Mutating a nanobody against an HPr family phosphocarrier protein

The target is an HPr family phosphocarrier protein from Chlorobiaceae.

Target sequence: MITKHLTIRNPEGLHIRAAARIRRISLQQRCAVVLQNESGEKAGTESLIEMLSLGAVSGTPLHVTIMGDNAKSTLVMIEEVFENGAGI

Starting nanobody, numbered sequentially along the chain: QVQLQESGGGSVQPGGSLTLSCAASGYTFNIEVTGWFRQAPGKENEGVAAINVRRGIITYADSVKGRFTISRDNAKDTVYLRMNSLKPEDTAIYYCASVSKNPSTGEKKEYWGQGTQVTVSS

None of these binders has been made or tested, so every structure and outcome below is a computed prediction.

1. The first trial changes binder valine 33 to proline, threonine 59 to serine, lysine 101 to asparagine and glutamate 110 to leucine. On the target, the valine touches Ile49 and Ser53, the threonine meets His15, Ile16 and Leu52, the lysine pairs with Glu41, and the glutamate hydrogen-bonds to Ser47. Together the mutations are predicted to weaken binding greatly, so the starting design remains the baseline. No reliable pose emerges, perhaps because polar contacts are removed while proline constrains CDR1.

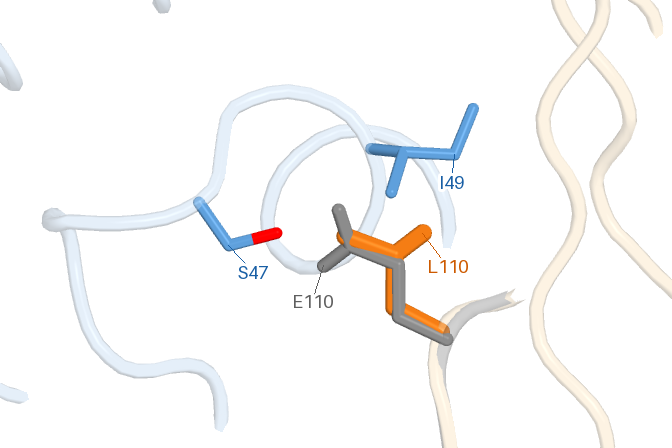
Binder glutamate 110 (gray) to leucine (orange), overlaid on the baseline pose, with target Ser47 and Ile49 in blue. Only one of the repeated predictions is pictured each time, with dashes for its possible hydrogen bonds; only those that persist from model to model count as bonds in the text.

2. Binder threonine 34 goes to isoleucine, alanine 50 to valine, isoleucine 57 to tyrosine and lysine 108 to histidine. The first two only graze the target, while isoleucine 57 rests on target Gly55 and the lysine hydrogen-bonds to target Ser53 and the Lys42 backbone. The variant comes out far behind in the prediction. It cannot be placed with confidence; added bulk or the loss of lysine's reach could be responsible.

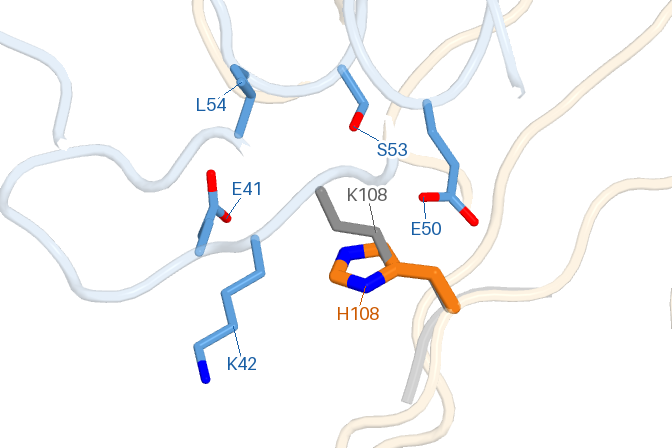
Lysine 108 to histidine, overlaid on the baseline pose near target Lys42, Glu50 and Ser53.

3. This trial mutates binder threonine 34 to tyrosine, arginine 55 to threonine and lysine 101 to proline. The original residues respectively brush target Ile49, brush Gly55 and form a salt bridge with Glu41. Predicted binding is about the same, and the baseline stays. None of the replacements makes a steady contact and several CDR2 contacts disappear, though binder Asp62 now packs against target Arg17. The lysine's salt bridge seems dispensable in this setting.

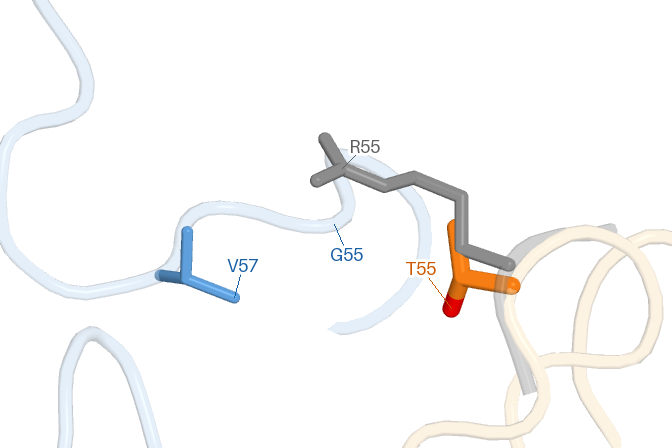
Arginine 55 to threonine, beside target Gly55 and Val57.

4. In the binder's CDR2, arginine 55 changes to lysine, isoleucine 57 to valine and threonine 59 to glycine. The first two sit by target Gly55, and the threonine hydrogen-bonds to the backbone of target Ile16. A much weaker binder is expected. Its pose is uncertain, but glycine is a plausible culprit because it offers neither threonine's hydroxyl nor its packing surface.

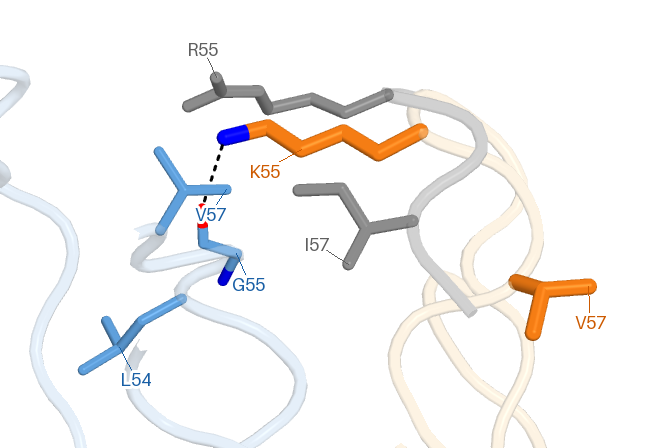
Arginine 55 to lysine and isoleucine 57 to valine, with target Leu54, Gly55 and Val57.

5. Next come binder valine 33 to serine, isoleucine 57 to tyrosine and lysine 101 to glutamine. The valine lies against target Ile49 and Ser53, the isoleucine against Gly55, and the lysine by Glu41. This combination underperforms in silico and is dropped. With no dependable pose, one can only suggest that polar serine suits a hydrophobic neighbor poorly, or that tyrosine is too bulky.

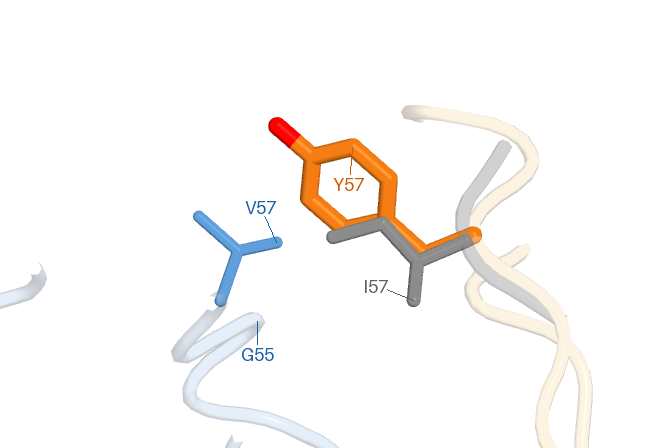
Isoleucine 57 to tyrosine, overlaid on the baseline pose near target Gly55 and Val57.

6. Binder valine 33 changes to alanine, lysine 101 to arginine and glutamate 110 to glutamine. The valine covers target Ile49 and Ser53, the lysine pairs with Glu41, and the glutamate bonds to Ser47 close to the negative Glu50. The set is predicted to strengthen binding, and all three mutations enter the baseline. Binder Gln110 keeps the bond to target Ser47 and adds one to Glu50, while the alanine retains only Ser53 and the arginine hardly reaches Glu41. Replacing an acid with a neutral amide probably relieves repulsion, although this trial does not isolate that effect.

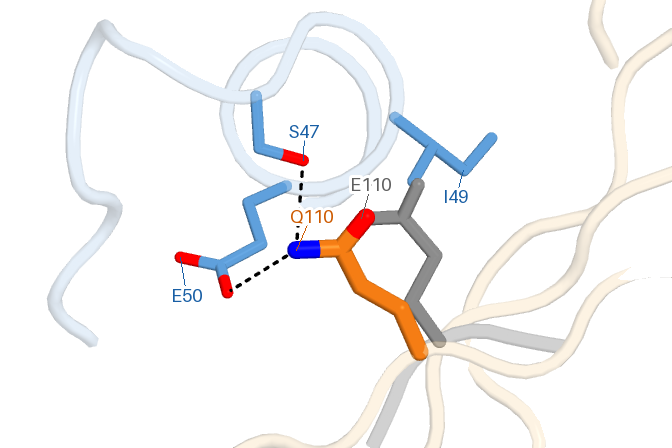
Glutamate 110 to glutamine, with target Ser47, Ile49 and Glu50.

7. The mutations are binder glutamate 32 to leucine, valine 99 to alanine, lysine 108 to isoleucine and lysine 109 to glutamate. Glutamate 32 faces the like charge of target Glu41, and the valine touches target Ile49, Glu50 and Ser53. Lysine 108 contacts target Lys42, Glu50 and Ser53, while lysine 109 has no steady partner. The variant comes out far ahead in the prediction and becomes the baseline. Binder Leu32 now lies against target Glu41 and Ser53, and binder Ile108 spans target Glu41, Lys42, Ala43 and Glu50. The alanine keeps target Ile49, the new glutamate only grazes Glu50, and binder Arg101 gains a salt bridge to target Glu41. The likely benefit is less repulsion combined with nonpolar packing along the target's strand.

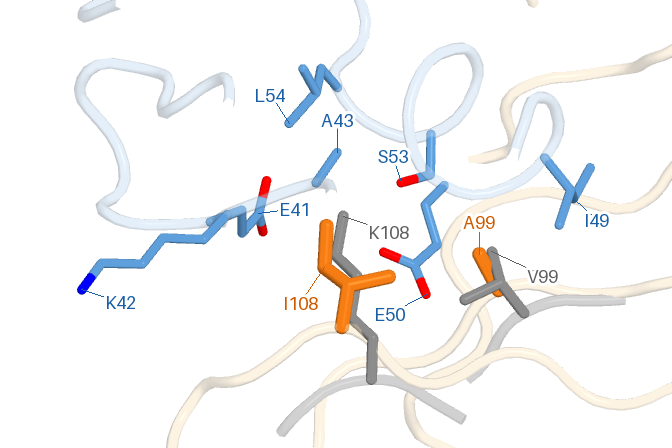
Lysine 108 to isoleucine and valine 99 to alanine, with target Glu41, Lys42, Ala43, Ile49 and Glu50.

8. Binder arginine 55 goes to isoleucine, isoleucine 57 to glycine, asparagine 102 to serine and glutamine 110 to glutamate. The arginine skims target Gly55 and Val57, where isoleucine 57 rests; the asparagine has no steady contact, and the glutamine bonds to target Ser47. By the model, this design is far less likely to bind. Glycine gives up the packing, and glutamate keeps the hydrogen bond but returns a negative charge beside target Glu50. Either could explain the drop.

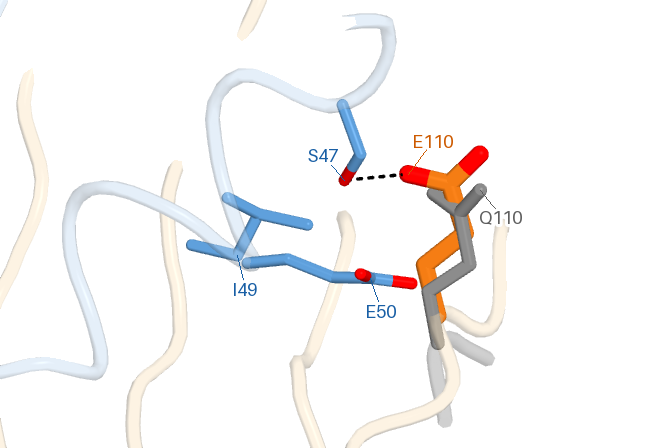
Glutamine 110 to glutamate, with target Ser47, Ile49 and Glu50.

9. Binder arginine 55 to isoleucine and asparagine 102 to serine recur, now with threonine 34 to valine. The old residues make at most glancing contacts, with target Gly55, Val57 and Ile49. The prediction is essentially level, leaving the baseline in place. Binder Ile55 settles on target Gly55 as binder Ile57 loses that contact, among other small exchanges. Since the two repeated mutations are tolerated here, trial 8's loss probably arises at binder position 57, 110 or both.

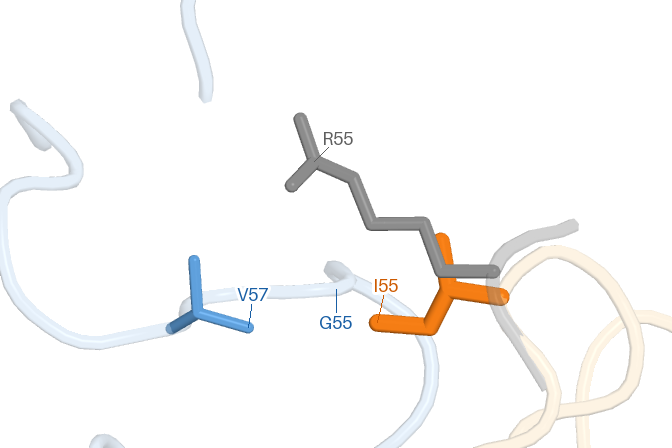
Arginine 55 to isoleucine, beside target Gly55 and Val57.

10. This trial takes binder glycine 35 to tyrosine, arginine 54 to lysine, serine 98 to threonine and glycine 106 to leucine. The arginine forms a salt bridge with target Glu41, and the others lightly touch target Ile49 or Gly40. Binding is predicted to weaken sharply. No trustworthy pose results. Lysine preserves the charge, so large side chains replacing glycines are the more natural suspects.

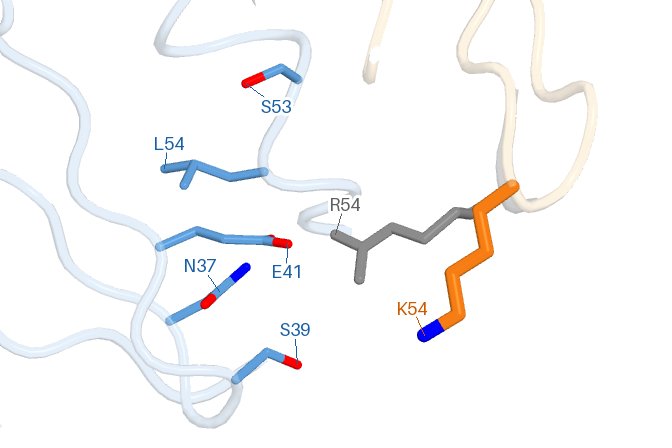
Arginine 54 to lysine, overlaid on the baseline pose near target Asn37, Glu41 and Ser53.

11. Binder alanine 33 changes to phenylalanine, glycine 35 to valine, threonine 59 to tryptophan and glutamate 109 to tryptophan. On the target, the alanine meets Ser53, the threonine sits against His15, Ile16 and Leu52, and the other two skim Ile49 and Glu50. The variant underperforms badly in silico. Its placement is unresolved, but every replacement is larger, which suggests crowding.

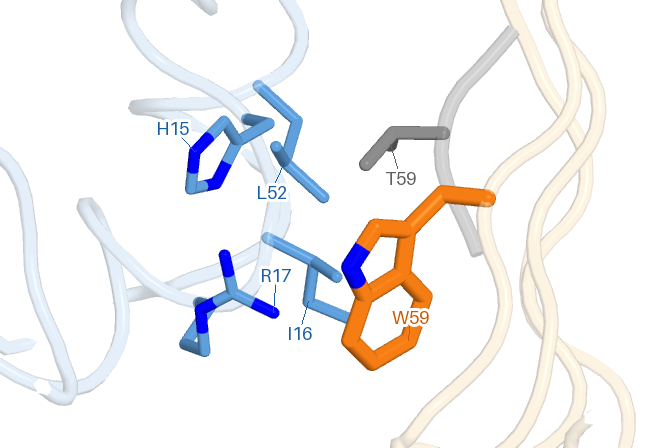
Threonine 59 to tryptophan, with target His15, Ile16, Arg17 and Leu52.

12. Here binder leucine 32 goes to lysine, isoleucine 57 to alanine, isoleucine 108 to leucine and glutamine 110 to glutamate. Their target partners include Glu41, Gly55, Ala43 and Ser47, respectively. The result is expected to be a far weaker binder. The pose shifts: binder Lys32 pairs with target Glu50, binder Leu108 moves to target Glu46 and Ser47, and binder Thr59 loses its hydrogen bond. One new salt bridge apparently cannot make up for the disrupted contacts.

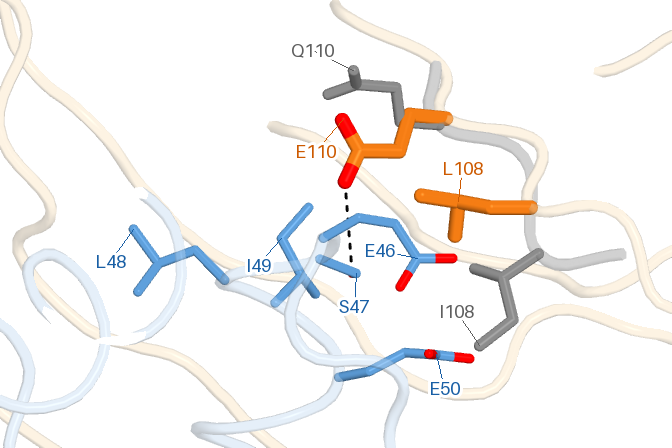
Isoleucine 108 to leucine and glutamine 110 to glutamate near target Glu46, Ser47 and Glu50, with the baseline overlaid on the variant's pose.

13. Binder threonine 59 is mutated to glycine, arginine 101 to tyrosine and glutamate 109 to proline. The threonine holds the patch around target Ile16, the arginine pairs with Glu41, and the glutamate brushes Glu50. The design falls far behind in the prediction. Glycine scarcely reaches target Ile16, tyrosine touches Glu41 without a salt bridge, and proline has no steady partner. As in trial 4, removing the threonine may be costly, though here the lost charge pair could also matter.

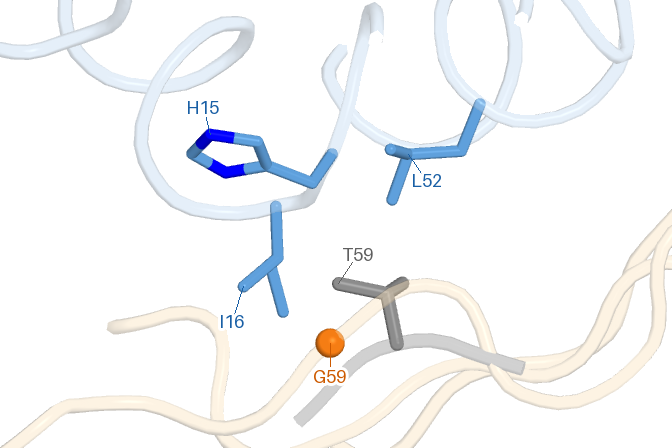
Threonine 59 to glycine, with target His15, Ile16 and Leu52.

14. The binder receives phenylalanine 29 to alanine, threonine 34 to valine and arginine 55 to isoleucine. The phenylalanine has no lasting contact, while the others graze target Ile49, Gly55 and Val57. Predicted binding hardly moves, and the mutations are not kept. As in trial 9, binder Ile55 takes over the contact with target Gly55 and binder Arg54 bonds to the backbone of target Ser53, while some strand packing is lost. These gains and losses may cancel.

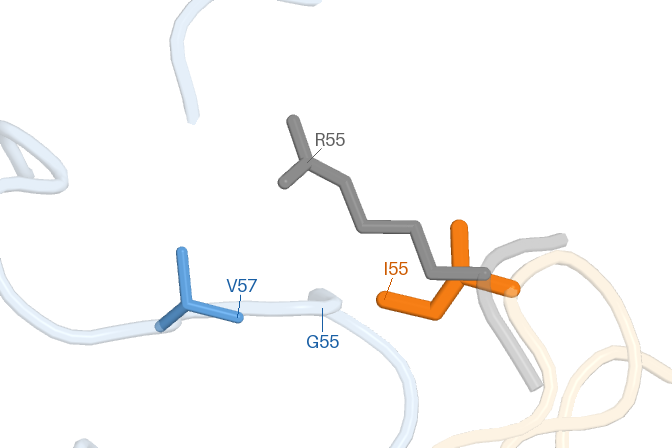
Arginine 55 to isoleucine, shown with target Gly55 and Val57.

15. Binder arginine 54 changes to proline, serine 98 to asparagine, alanine 99 to aspartate and arginine 101 to glycine. Both arginines pair with target Glu41, and the alanine rests on target Ile49, which the serine just reaches. The model makes this variant much less likely to bind. It yields no reliable pose, plausibly because both charge pairs are removed and an acid is placed against a hydrophobic residue.

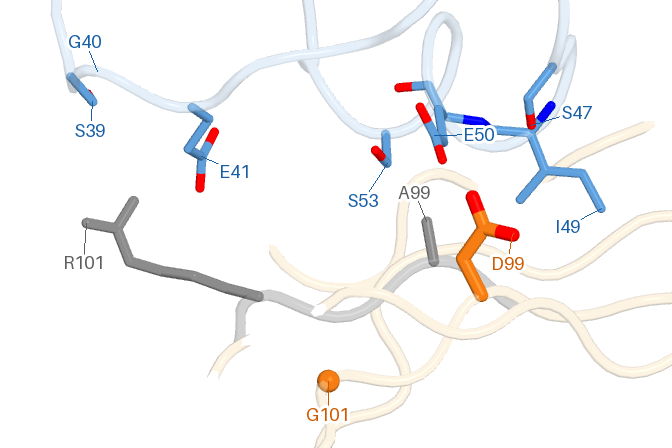
Alanine 99 to aspartate and arginine 101 to glycine, with target Glu41, Ile49 and Glu50.

16. This trial changes binder threonine 34 to tyrosine, isoleucine 57 to tryptophan, alanine 99 to lysine and arginine 101 to serine. The threonine and alanine lie by target Ile49, the isoleucine on Gly55 and Val57, and the arginine against Glu41. A large loss of binding is predicted. The pose is again uncertain. The same tyrosine is tolerated in trial 3, so suspicion falls on the bulky tryptophan, the charge by target Ile49 or the missing arginine.

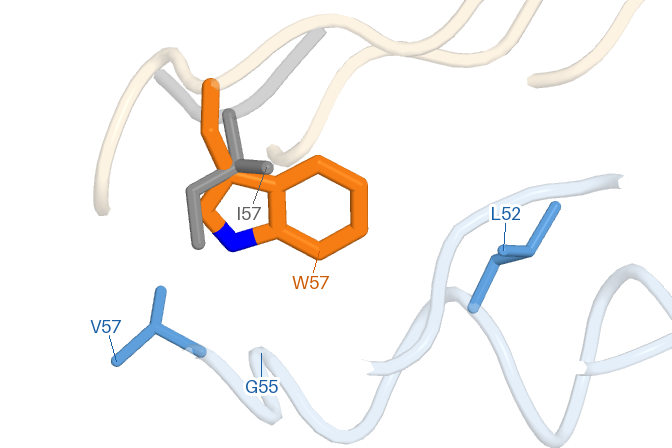
Isoleucine 57 to tryptophan, overlaid on the baseline pose near target Leu52, Gly55 and Val57.

17. Binder threonine 34 goes to glutamate, alanine 97 to glycine and arginine 101 to isoleucine. The first two lightly touch target Ile49, and the arginine forms its salt bridge with Glu41. The variant strongly underperforms in silico. The isoleucine finds no steady partner, and binder Leu32 and Ile108 lose target Glu41 and Lys42, respectively. A looser hold on the strand may contribute, but those two packing contacts also vanish harmlessly in trial 14, pointing toward the lost arginine or effects the contacts do not reveal.

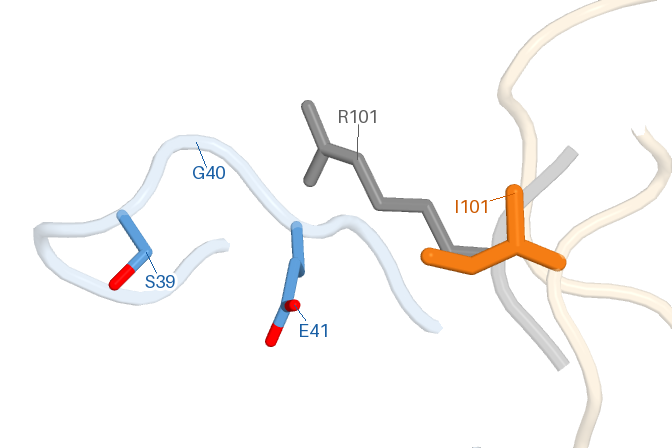
Arginine 101 to isoleucine, with target Ser39, Gly40 and Glu41.

The best design is that of trial 7, which also carries the mutations of trial 6. It comes out far ahead of the start in the prediction, with an interface modelled at moderate confidence.

Final sequence: QVQLQESGGGSVQPGGSLTLSCAASGYTFNILATGWFRQAPGKENEGVAAINVRRGIITYADSVKGRFTISRDNAKDTVYLRMNSLKPEDTAIYYCASASRNPSTGEIEQYWGQGTQVTVSS

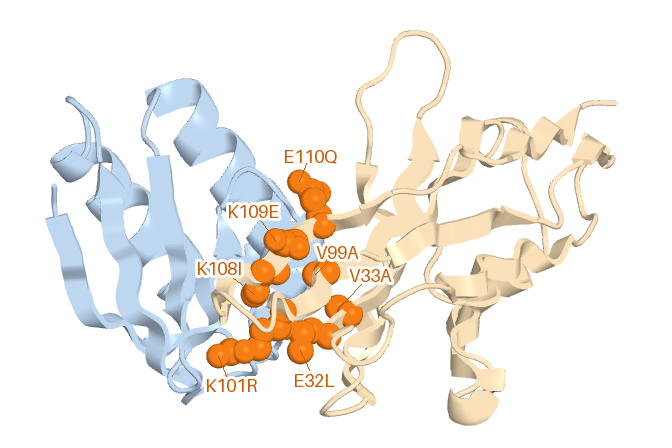
The final complex, with the target pale blue, the binder pale orange and the mutated side chains as orange spheres.

The predictions favor a binder that meets the target's strand around Glu41 with nonpolar and positive side chains, here binder Leu32, Ile108, Arg54 and Arg101. Around the target's helix from Leu48 to Ser53, they favor small residues at binder positions 33 and 99, alongside framework Phe37, and a neutral hydrogen-bonding Gln110 to reach target Ser47. The favored design also keeps binder Asn52 bonded to that helix's backbone, Ile57 on target Gly55 and Val57, binder Thr59 against target Ile16, and binder Asp62 paired with target Arg17.

The predictions disfavor acids at binder positions 32 and 110, charge at 99, glycine or large aromatics at 57 and 59, and added bulk at 35, whereas position 55 appears tolerant. Because every trial combines mutations, these preferences are inferences from patterns across variants.